# Mutating a minibinder against a pentapeptide repeat protein

The target is a pentapeptide repeat-containing protein from Gammaproteobacteria.

Target sequence: MPLRFPDDPLYQLLRAEKIDEFNQQRANLETLDFHECDFRGLDLRGLNASGLDLSGCYFRAADLRGIDFSNANLETASIAAAHISGCLFPSNIRAEEIALSVDKGIRMRGS

Starting binder sequence: DDDDLEEIKKLIAKLKELKDYVISDKKEAKKLGKKIEKNGKELLSYVEEDDKEEFISDLELVKENYEKGNYKVAKRILKGILDFAYKNYVENNQ

Modelled complex:
Amino acid sequence: MPLRFPDDPLYQLLRAEKIDEFNQQRANLETLDFHECDFRGLDLRGLNASGLDLSGCYFRAADLRGIDFSNANLETASIAAAHISGCLFPSNIRAEEIALSVDKGIRMRGS
Amino acid sequence: DDDDLEEIKKLIAKLKELKDYVISDKKEAKKLGKKIEKNGKELLSYVEEDDKEEFISDLELVKENYEKGNYKVAKRILKGILDFAYKNYVENNQ
Repeated sequence: MPLRFPDDPLYQLLRAEKIDEFNQQRANLETLDFHECDFRGLDLRGLNASGLDLSGCYFRAADLRGIDFSNANLETASIAAAHISGCLFPSNIRAEEIALSVDKGIRMRGS
Repeated sequence: DDDDLEEIKKLIAKLKELKDYVISDKKEAKKLGKKIEKNGKELLSYVEEDDKEEFISDLELVKENYEKGNYKVAKRILKGILDFAYKNYVENNQ
């Protein structure tokens, strides 16, 4: 699937791994649309993921430890080889989907 | 088969060696990125058809990050590629 690299200044903060600055600048926004964006290999620890549409995103080898994704959209995202210790995931994505995505790179689907 | 398994192991080992190479300047980094992409593409014949497009894209991004001087990101992506390949094509076939 083609991945997006938008010119959006908030997305570019994440690409630069400026997570604290991203969190500060997005604080007044309830939702942000980053569907199908590329996050491969990025250290995203500390990310405020609440209200983010991360559907279809590609997180291969990203460091996601401790991120609370419970209020984000991860439909069809892939977390192949990502570091996910301490993550919270949306309740509609089963644990076996998450494990298969880490191990096999499948696109996660909710129930 | 045993020949495919040994070739996959050799390719993974070569890519790990390249990943650990100490970069001294940008000219070396560009050459290293191209070499990694070339050697990584030799794994394509062992990658499942549904995964080939993403695998090619991952290798291109590794090369681009070496060329731009983003060595930490490049190495993280490459490590992920190698871990995936080892788990799915070496461990599962031993």

Every structure described here, and every gain, loss or lack of change in binding, is computed rather than measured.

## 1. Ile77→His/Lys87→Tyr

In helix 4 of the starting binder, the first reference, Ile77 rests against target Arg40 and Lys87 against target Asp103. What happens when both become aromatic?

Prediction: The variant ranks far worse and is dropped. It cannot be placed reliably on the target, so its contacts are unknown, and neither mutation can be blamed individually.

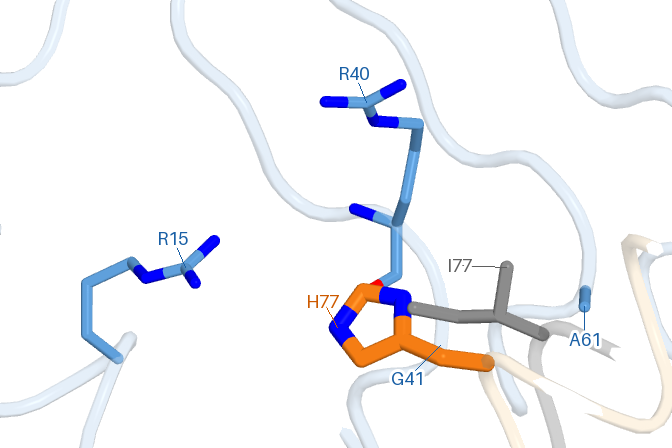
Ile77→His, with the old side chain in gray, the new one in orange, and target Arg15, Arg40, Gly41 and Ala61 in blue. The close-ups each come from a single predicted structure, whose polar contacts are dashed; the discussion ignores those that don't recur across predictions.

## 2. Ser57→Asp/Asn92→Asp

Binder Ser57, in helix 3, hydrogen-bonds to target Arg40, while Asn92, in helix 4, grazes target Lys104. How do aspartates fare beside these positive residues?

Prediction: Predicted affinity falls sharply, and the reference stays. No dependable bound structure emerges to explain why these seemingly complementary charges do poorly.

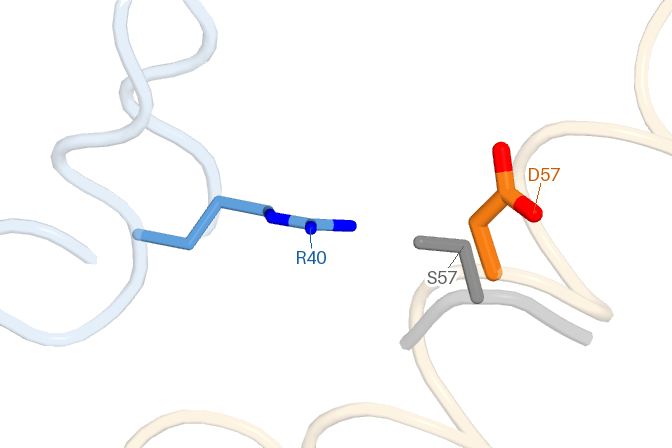
Ser57→Asp beside target Arg40.

## 3. Ile77→Leu

Binder Ile77 lies against target Arg40. Does it matter if the side chain keeps its size but branches at a different carbon?

Prediction: The variant ranks far better and becomes the reference. Leu77 now packs against target Arg60, while binder Arg76 loses its packing on target Gly41. Leucine branches farther from the backbone and generally suits helices better than isoleucine, so either fit or helix stability could account for the gain.

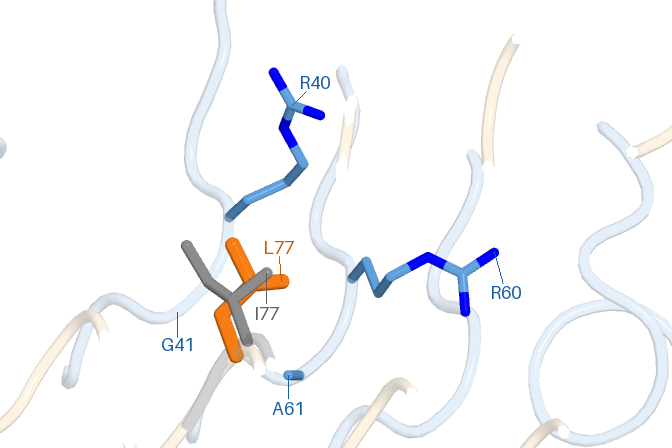
Ile77→Leu among target Arg40, Gly41, Arg60 and Ala61.

## 4. Leu61→Gln/Arg76→Lys/Leu77→Phe/Phe84→Arg

Binder Leu61 (helix 3), Leu77 and Phe84 (helix 4) contact target Arg40, Arg60 and Lys104, respectively. Binder Arg76 forms a salt bridge with the target's Glu17, hydrogen-bonds to its Gly41 backbone and leans on its Asp43. What follows from replacing all four?

Prediction: The combination is computed to be highly unfavorable and is discarded. Its binding position is uncertain. Making two hydrophobic contact residues polar may contribute, but the four effects cannot be separated here.

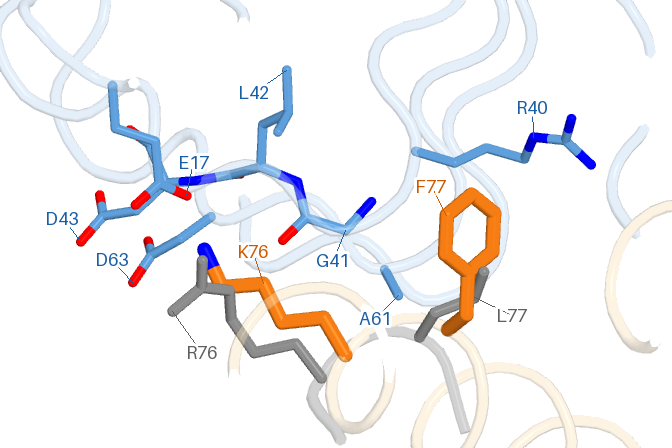
Arg76→Lys/Leu77→Phe overlaid on the reference pose, near target residues including Glu17, Arg40, Gly41 and Asp43.

## 5. Asp51→Asn

Binder Asp51, in helix 3, has no consistent contact with the target. What does removing its charge do?

Prediction: Predicted affinity is essentially unchanged, and the reference keeps Asp51. Asn51 finds no regular partner either, which probably explains why the charge matters little in this design.

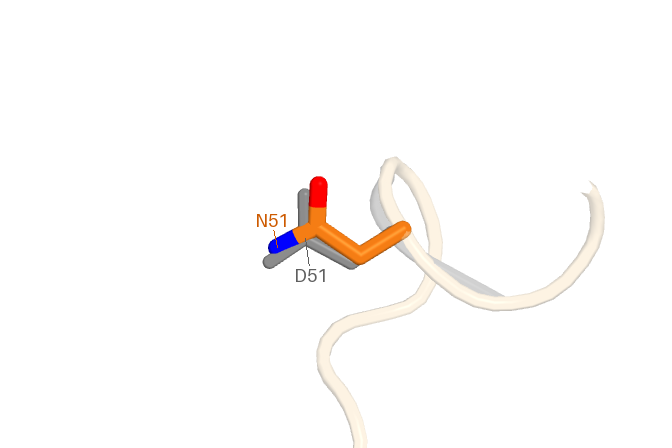
Asp51→Asn, with no target residue near enough to draw.

## 6. Leu61→Ala/Asn88→Gln

Binder Leu61 packs against target Arg40, and Asn88, in helix 4, hydrogen-bonds to the target's Lys104 and Asp103 backbone. What comes of shortening the first and lengthening the second?

Prediction: The pair is predicted to improve binding and is carried forward. Both new residues only brush their old partners, and binder Lys87 stops packing on target Asp103. Meanwhile, the backbone of binder Ser57 gains a hydrogen bond to target Arg40, and binder Asp58 settles against target Tyr58. Helix 3 may sit more favorably, though the contacts do not clearly explain the gain or assign it to either mutation.

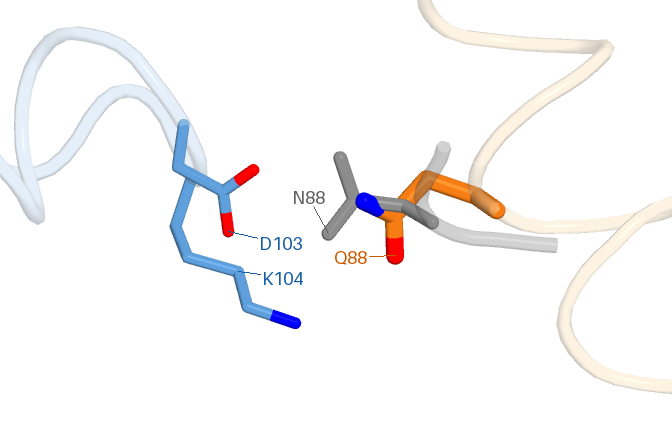
Asn88→Gln beside target Asp103 and Lys104.

## 7. Leu77→Phe

In the current reference, binder Leu77 touches both Arg40 and Arg60 of the target. How does phenylalanine fare here on its own?

Prediction: It ranks far worse, so leucine stays. No reliable complex is obtained. A plausible inference is that the rigid ring fits poorly by the two arginines, and it may also have contributed to the loss in variant 4.

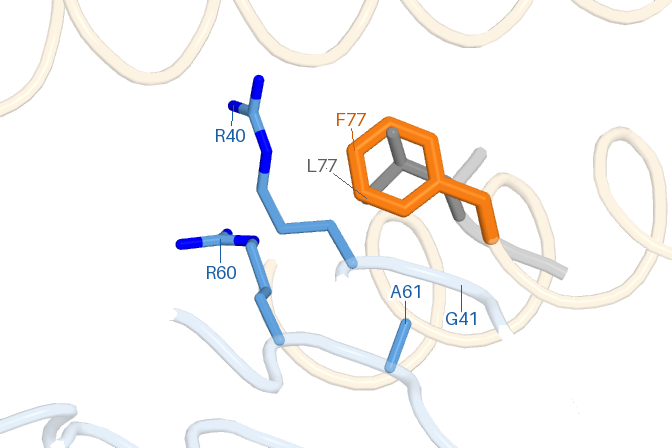
Leu77→Phe with target Arg40, Gly41, Arg60 and Ala61.

## 8. Asp58→Phe

Binder Asp58, in helix 3, forms salt bridges with target Arg40 and Arg60 and hydrogen-bonds to target Tyr58, also packing against the latter two. What is the effect of an aromatic ring in its place?

Prediction: The mutation is predicted to impair binding severely and is not kept. The binder has no well-defined placement, probably because phenylalanine adds bulk while offering neither the charge nor the hydrogen bonding of a carboxylate.

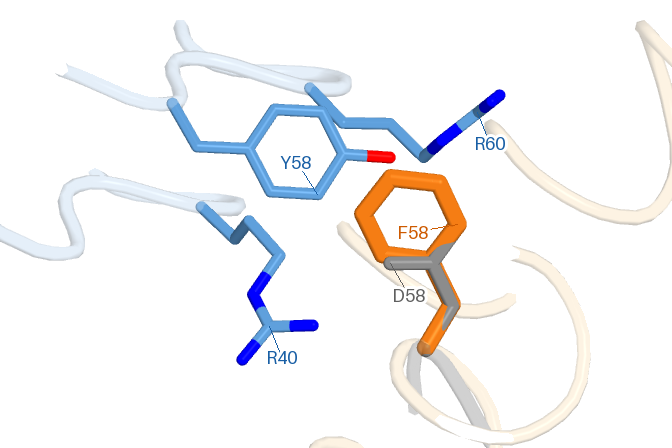
Asp58→Phe superimposed on the reference pose, with target Arg40, Tyr58 and Arg60.

## 9. Glu54→Asp

Binder Glu54, in helix 3, packs against and hydrogen-bonds to target Tyr58, and forms a salt bridge with target Arg60. What if the acid is one methylene shorter?

Prediction: Predicted affinity rises, giving a new reference. Asp54 keeps these interactions and adds packing on target Arg60. Binder Asp51 also pairs with that arginine, and binder Phe84 reaches target Ala80 and Ala81. In exchange, binder Asp58 leaves target Tyr58, and binder Leu77 leaves target Arg60. The shorter acid seems to allow a snugger fit overall.

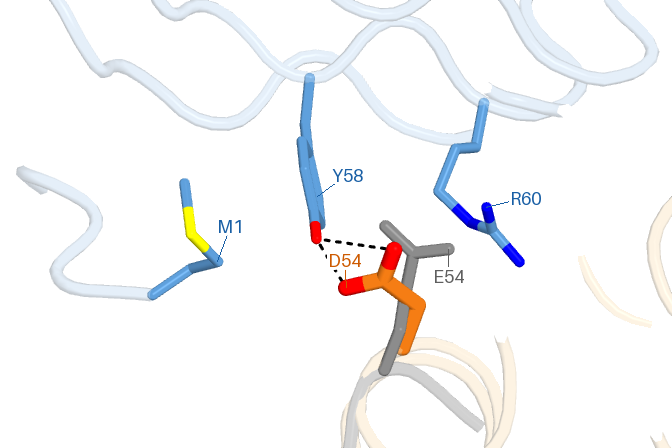
Glu54→Asp near target Met1, Tyr58 and Arg60.

## 10. Asn92→Asp

Binder Asn92 makes only glancing contact with target Lys104. What does a negative charge do here, this time without a second mutation?

Prediction: The variant ranks worse and is set aside. Asp92 does form a salt bridge with target Lys104, but binder Asp51 loses target Arg60 and binder Asp54 loses target Tyr58. Binder Asp58 and Leu77 resume their earlier contacts. The new charge pair may come at the expense of a better arrangement along helix 3.

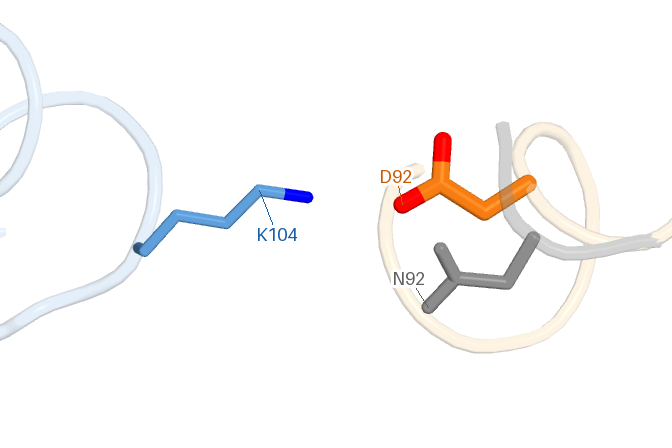
Asn92→Asp next to target Lys104.

## 11. Ile23→Pro/Gln88→Asn

Binder Ile23 lies in a loop with no persistent target contact, and binder Gln88 lightly touches target Asp103 and Lys104. How does a loop proline combine with the original asparagine?

Prediction: The pair is computed to be unfavorable, leaving the reference in place. Asn88 recovers its hydrogen bonds to both target residues, yet binder Asp51 loses its salt bridge to target Arg60, and binder Asp54 its hydrogen bond to target Tyr58. That shift, or strain from the proline, could be responsible.

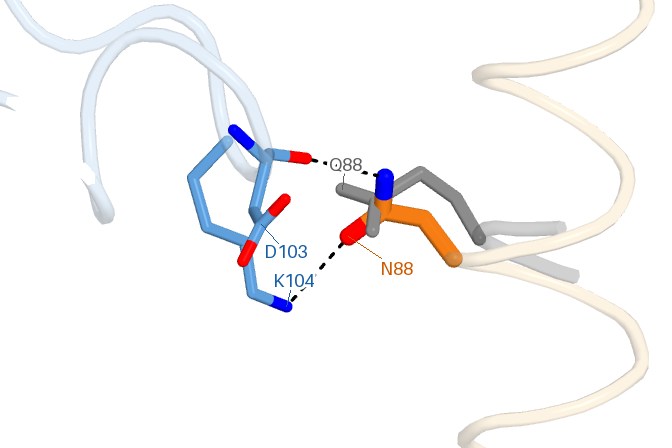
Gln88→Asn with target Asp103 and Lys104.

## 12. Val73→Ala

Binder Val73, in helix 4, sits against the target's loop residues Gly41 and Leu42. What happens when it is trimmed to a methyl group?

Prediction: Predicted affinity falls, so valine is retained. Ala73 scarcely reaches either residue, and binder Asp54 loses its hold on target Arg60 and its hydrogen bond to target Tyr58. Valine's nonpolar bulk appears to fill the space over the target glycine.

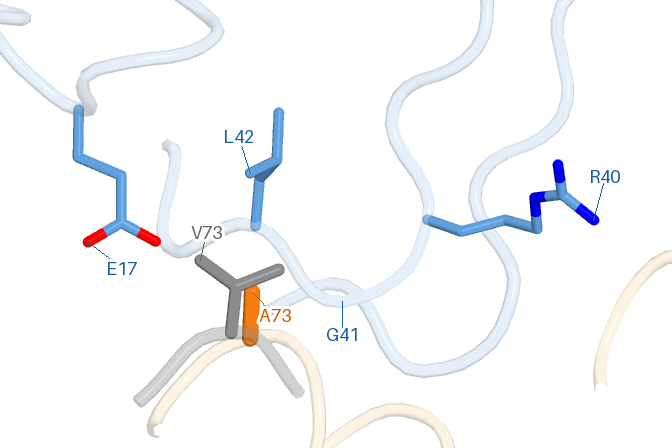
Val73→Ala among target Glu17, Arg40, Gly41 and Leu42.

## 13. Asp58→Asn

Binder Asp58 pairs with the charges of target Arg40 and Arg60 and packs against the latter. How does a neutral side chain of nearly the same shape compare?

Prediction: It ranks far worse and is rejected. Asn58 hydrogen-bonds to target Arg40 and still touches target Arg60, but both salt bridges are gone, as is the one from binder Asp51. Because the size hardly changes, the result suggests that this position needs the negative charge itself.

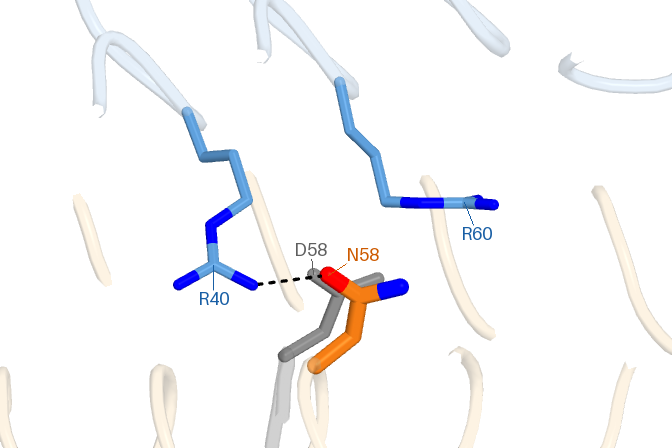
Asp58→Asn beside target Arg40 and Arg60.

## 14. Phe55→Tyr

Binder Phe55, in helix 3, just skims target Arg60. What does adding a hydroxyl to its ring do?

Prediction: This mutation is predicted to impair binding, and the reference stands. Tyr55 makes no steady target contact, while binder Asp51 parts from target Arg60 and binder Asp54 from target Tyr58. The hydroxyl may disturb how helix 3 sits, but the residue's own contacts explain little.

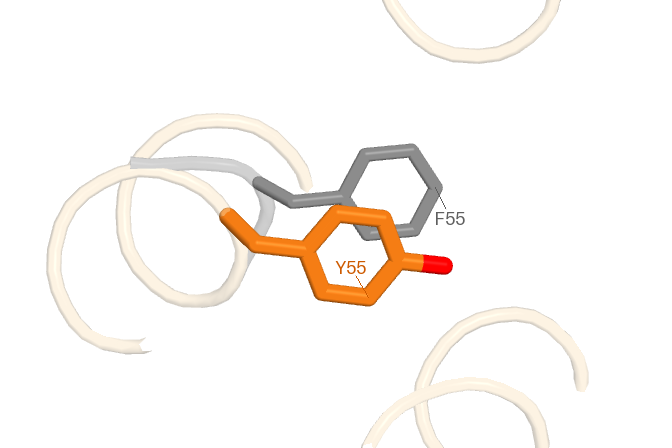
Phe55→Tyr, with no target residue within drawing range.

## 15. Tyr21→Lys/Asp51→Asn/Ala61→Leu/Asn65→Leu

Binder Tyr21, in a loop, has no regular target partner. In the binder's helix 3, Asp51 forms a salt bridge with target Arg60, Ala61 grazes target Arg40, and Asn65 grazes target Arg15. What is the net effect of these four mutations?

Prediction: Together they are computed to be favorable, and all four enter the reference. Leu61 packs against target Phe5 and Arg40. Asn51 gives up the salt bridge and only brushes target Lys104, Leu65 remains marginal at target Arg15, and Lys21 has no steady target contact.

The added packing is a plausible source of the gain, but no variant isolates it, and the reverse mutation at position 61 was part of the improvement in variant 6.

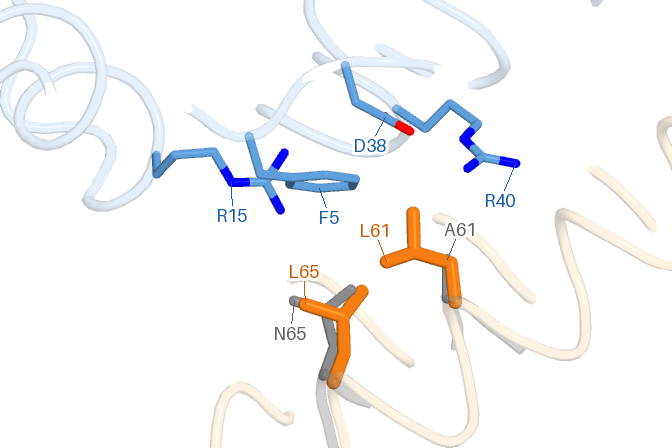
Ala61→Leu/Asn65→Leu near target Phe5, Arg15, Asp38 and Arg40.

## 16. Val73→Asp

Binder Val73 still covers target Gly41 and Leu42. How does a charged residue of similar size fare there?

Prediction: Predicted affinity falls steeply, and valine stays. Asp73 puts a negative charge close to target Glu17. Repulsion probably compounds the loss of nonpolar packing already seen with alanine.

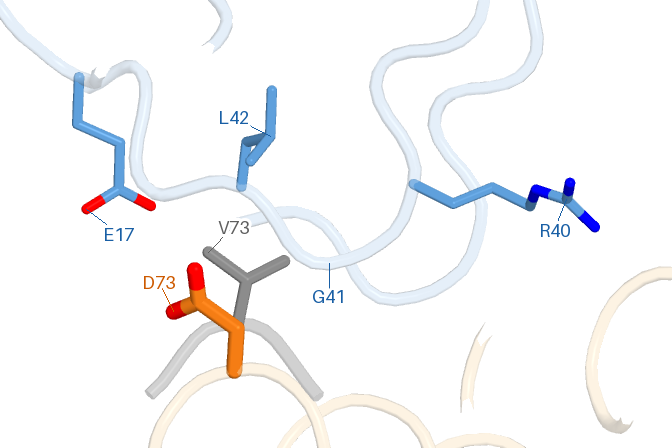
Val73→Asp with target Glu17, Arg40, Gly41 and Leu42.

## 17. Asp54→Asn/Leu77→Tyr

Binder Asp54 lies against target Tyr58 and Arg60, with a hydrogen bond to the first and a salt bridge to the second. Binder Leu77 rests on target Arg40. What results from neutralizing one and enlarging the other?

Prediction: The variant ranks far worse and is not adopted. Asn54 hardly touches its former partners. Tyr77 contacts target Arg40, Gly41 and Ala61, but binder Asp58 loses its salt bridge to target Arg40, and binder Val73 and Phe84 lose target Gly41 and Ala80, respectively. Both the missing charge and crowding by the ring could contribute.

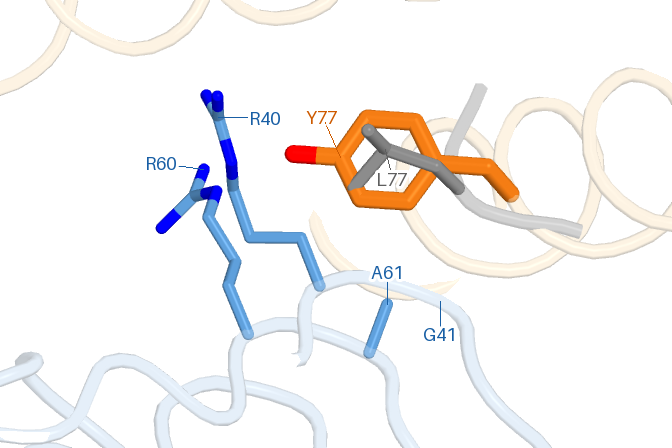
Leu77→Tyr among target Arg40, Gly41, Arg60 and Ala61.

## 18. Asp58→Pro

Binder Asp58 bridges target Arg40 and Arg60 from within helix 3. What does proline do at this position?

Prediction: It is computed to be strongly unfavorable, so aspartate remains. No trustworthy bound arrangement is found. Like phenylalanine and asparagine, proline removes the charge, and it may also distort the helix.

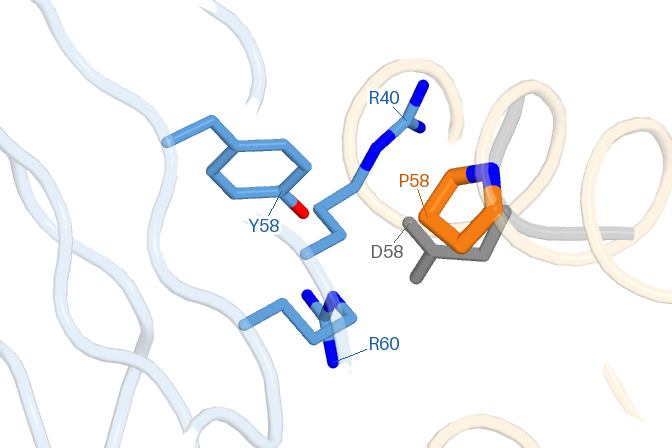
Asp58→Pro near target Arg40, Tyr58 and Arg60.

## 19. Gln88→Asn

Binder Gln88 is only loosely in touch with target Asp103 and Lys104. What happens when asparagine returns with no accompanying mutation?

Prediction: The variant ranks about the same, and the reference keeps Gln88. Asn88 hydrogen-bonds to the backbone of target Asp103, apparently for little net benefit. This hints that the partner mutations mattered more in variants 6 and 11, although those had different backgrounds.

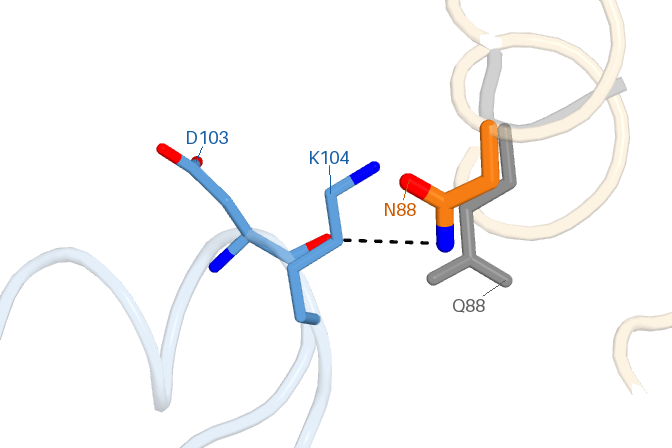
Gln88→Asn alongside target Asp103 and Lys104.

## The final design

Variant 15 is the best design overall and ranks far better than the start. It carries Tyr21→Lys/Asp51→Asn/Glu54→Asp/Asn65→Leu/Ile77→Leu/Asn88→Gln, with position 61 back at its original leucine, and its interface is predicted with confidence.

Final binder sequence: DDDDLEEIKKLIAKLKELKDKVISDKKEAKKLGKKIEKNGKELLSYVEEDNKEDFISDLELVKELYEKGNYKVAKRLLKGILDFAYKQYVENNQ

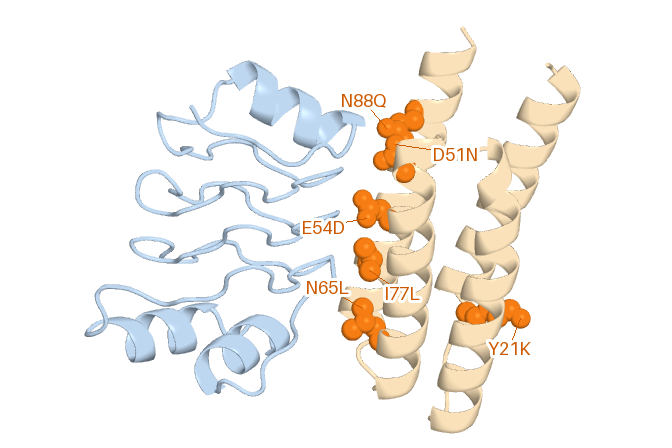
The whole final complex, with the target in pale blue, the binder in pale orange and the side chains that differ from the start as orange spheres.

## What this target wants from a binder

The predictions favor short acidic side chains on helix 3, facing the target's Arg40 and Arg60. Binder Asp58 pairs with both, and every replacement tried ranks far worse. At binder position 54, aspartate is preferred to glutamate against target Tyr58 and Arg60. Binder Ser57 adds a hydrogen bond to target Arg40, and binder Leu61 packs against target Phe5 and Arg40, though neither is tested alone.

On helix 4, the predictions favor medium-sized aliphatic residues: leucine at 77 against target Arg40, and valine at 73 over target Gly41 and Leu42. The modelled interface also has binder Arg76 holding target Glu17 and the Gly41 backbone, and binder Phe84 lying on target Ala80, Ala81, Asp103 and Lys104. Binder Lys87 and Glu91 form salt bridges with target Asp103 and Lys104, respectively. The individual contributions of these four binder residues are untested.

In the binder, the predictions argue against removing the charge at 58, placing an aromatic ring at 77, making 73 smaller or acidic, and putting tyrosine at 55. Extra polar contacts from positions 88 and 92 bring no computed gain, so a new hydrogen bond or salt bridge is best judged together with what happens around the target's two central arginines.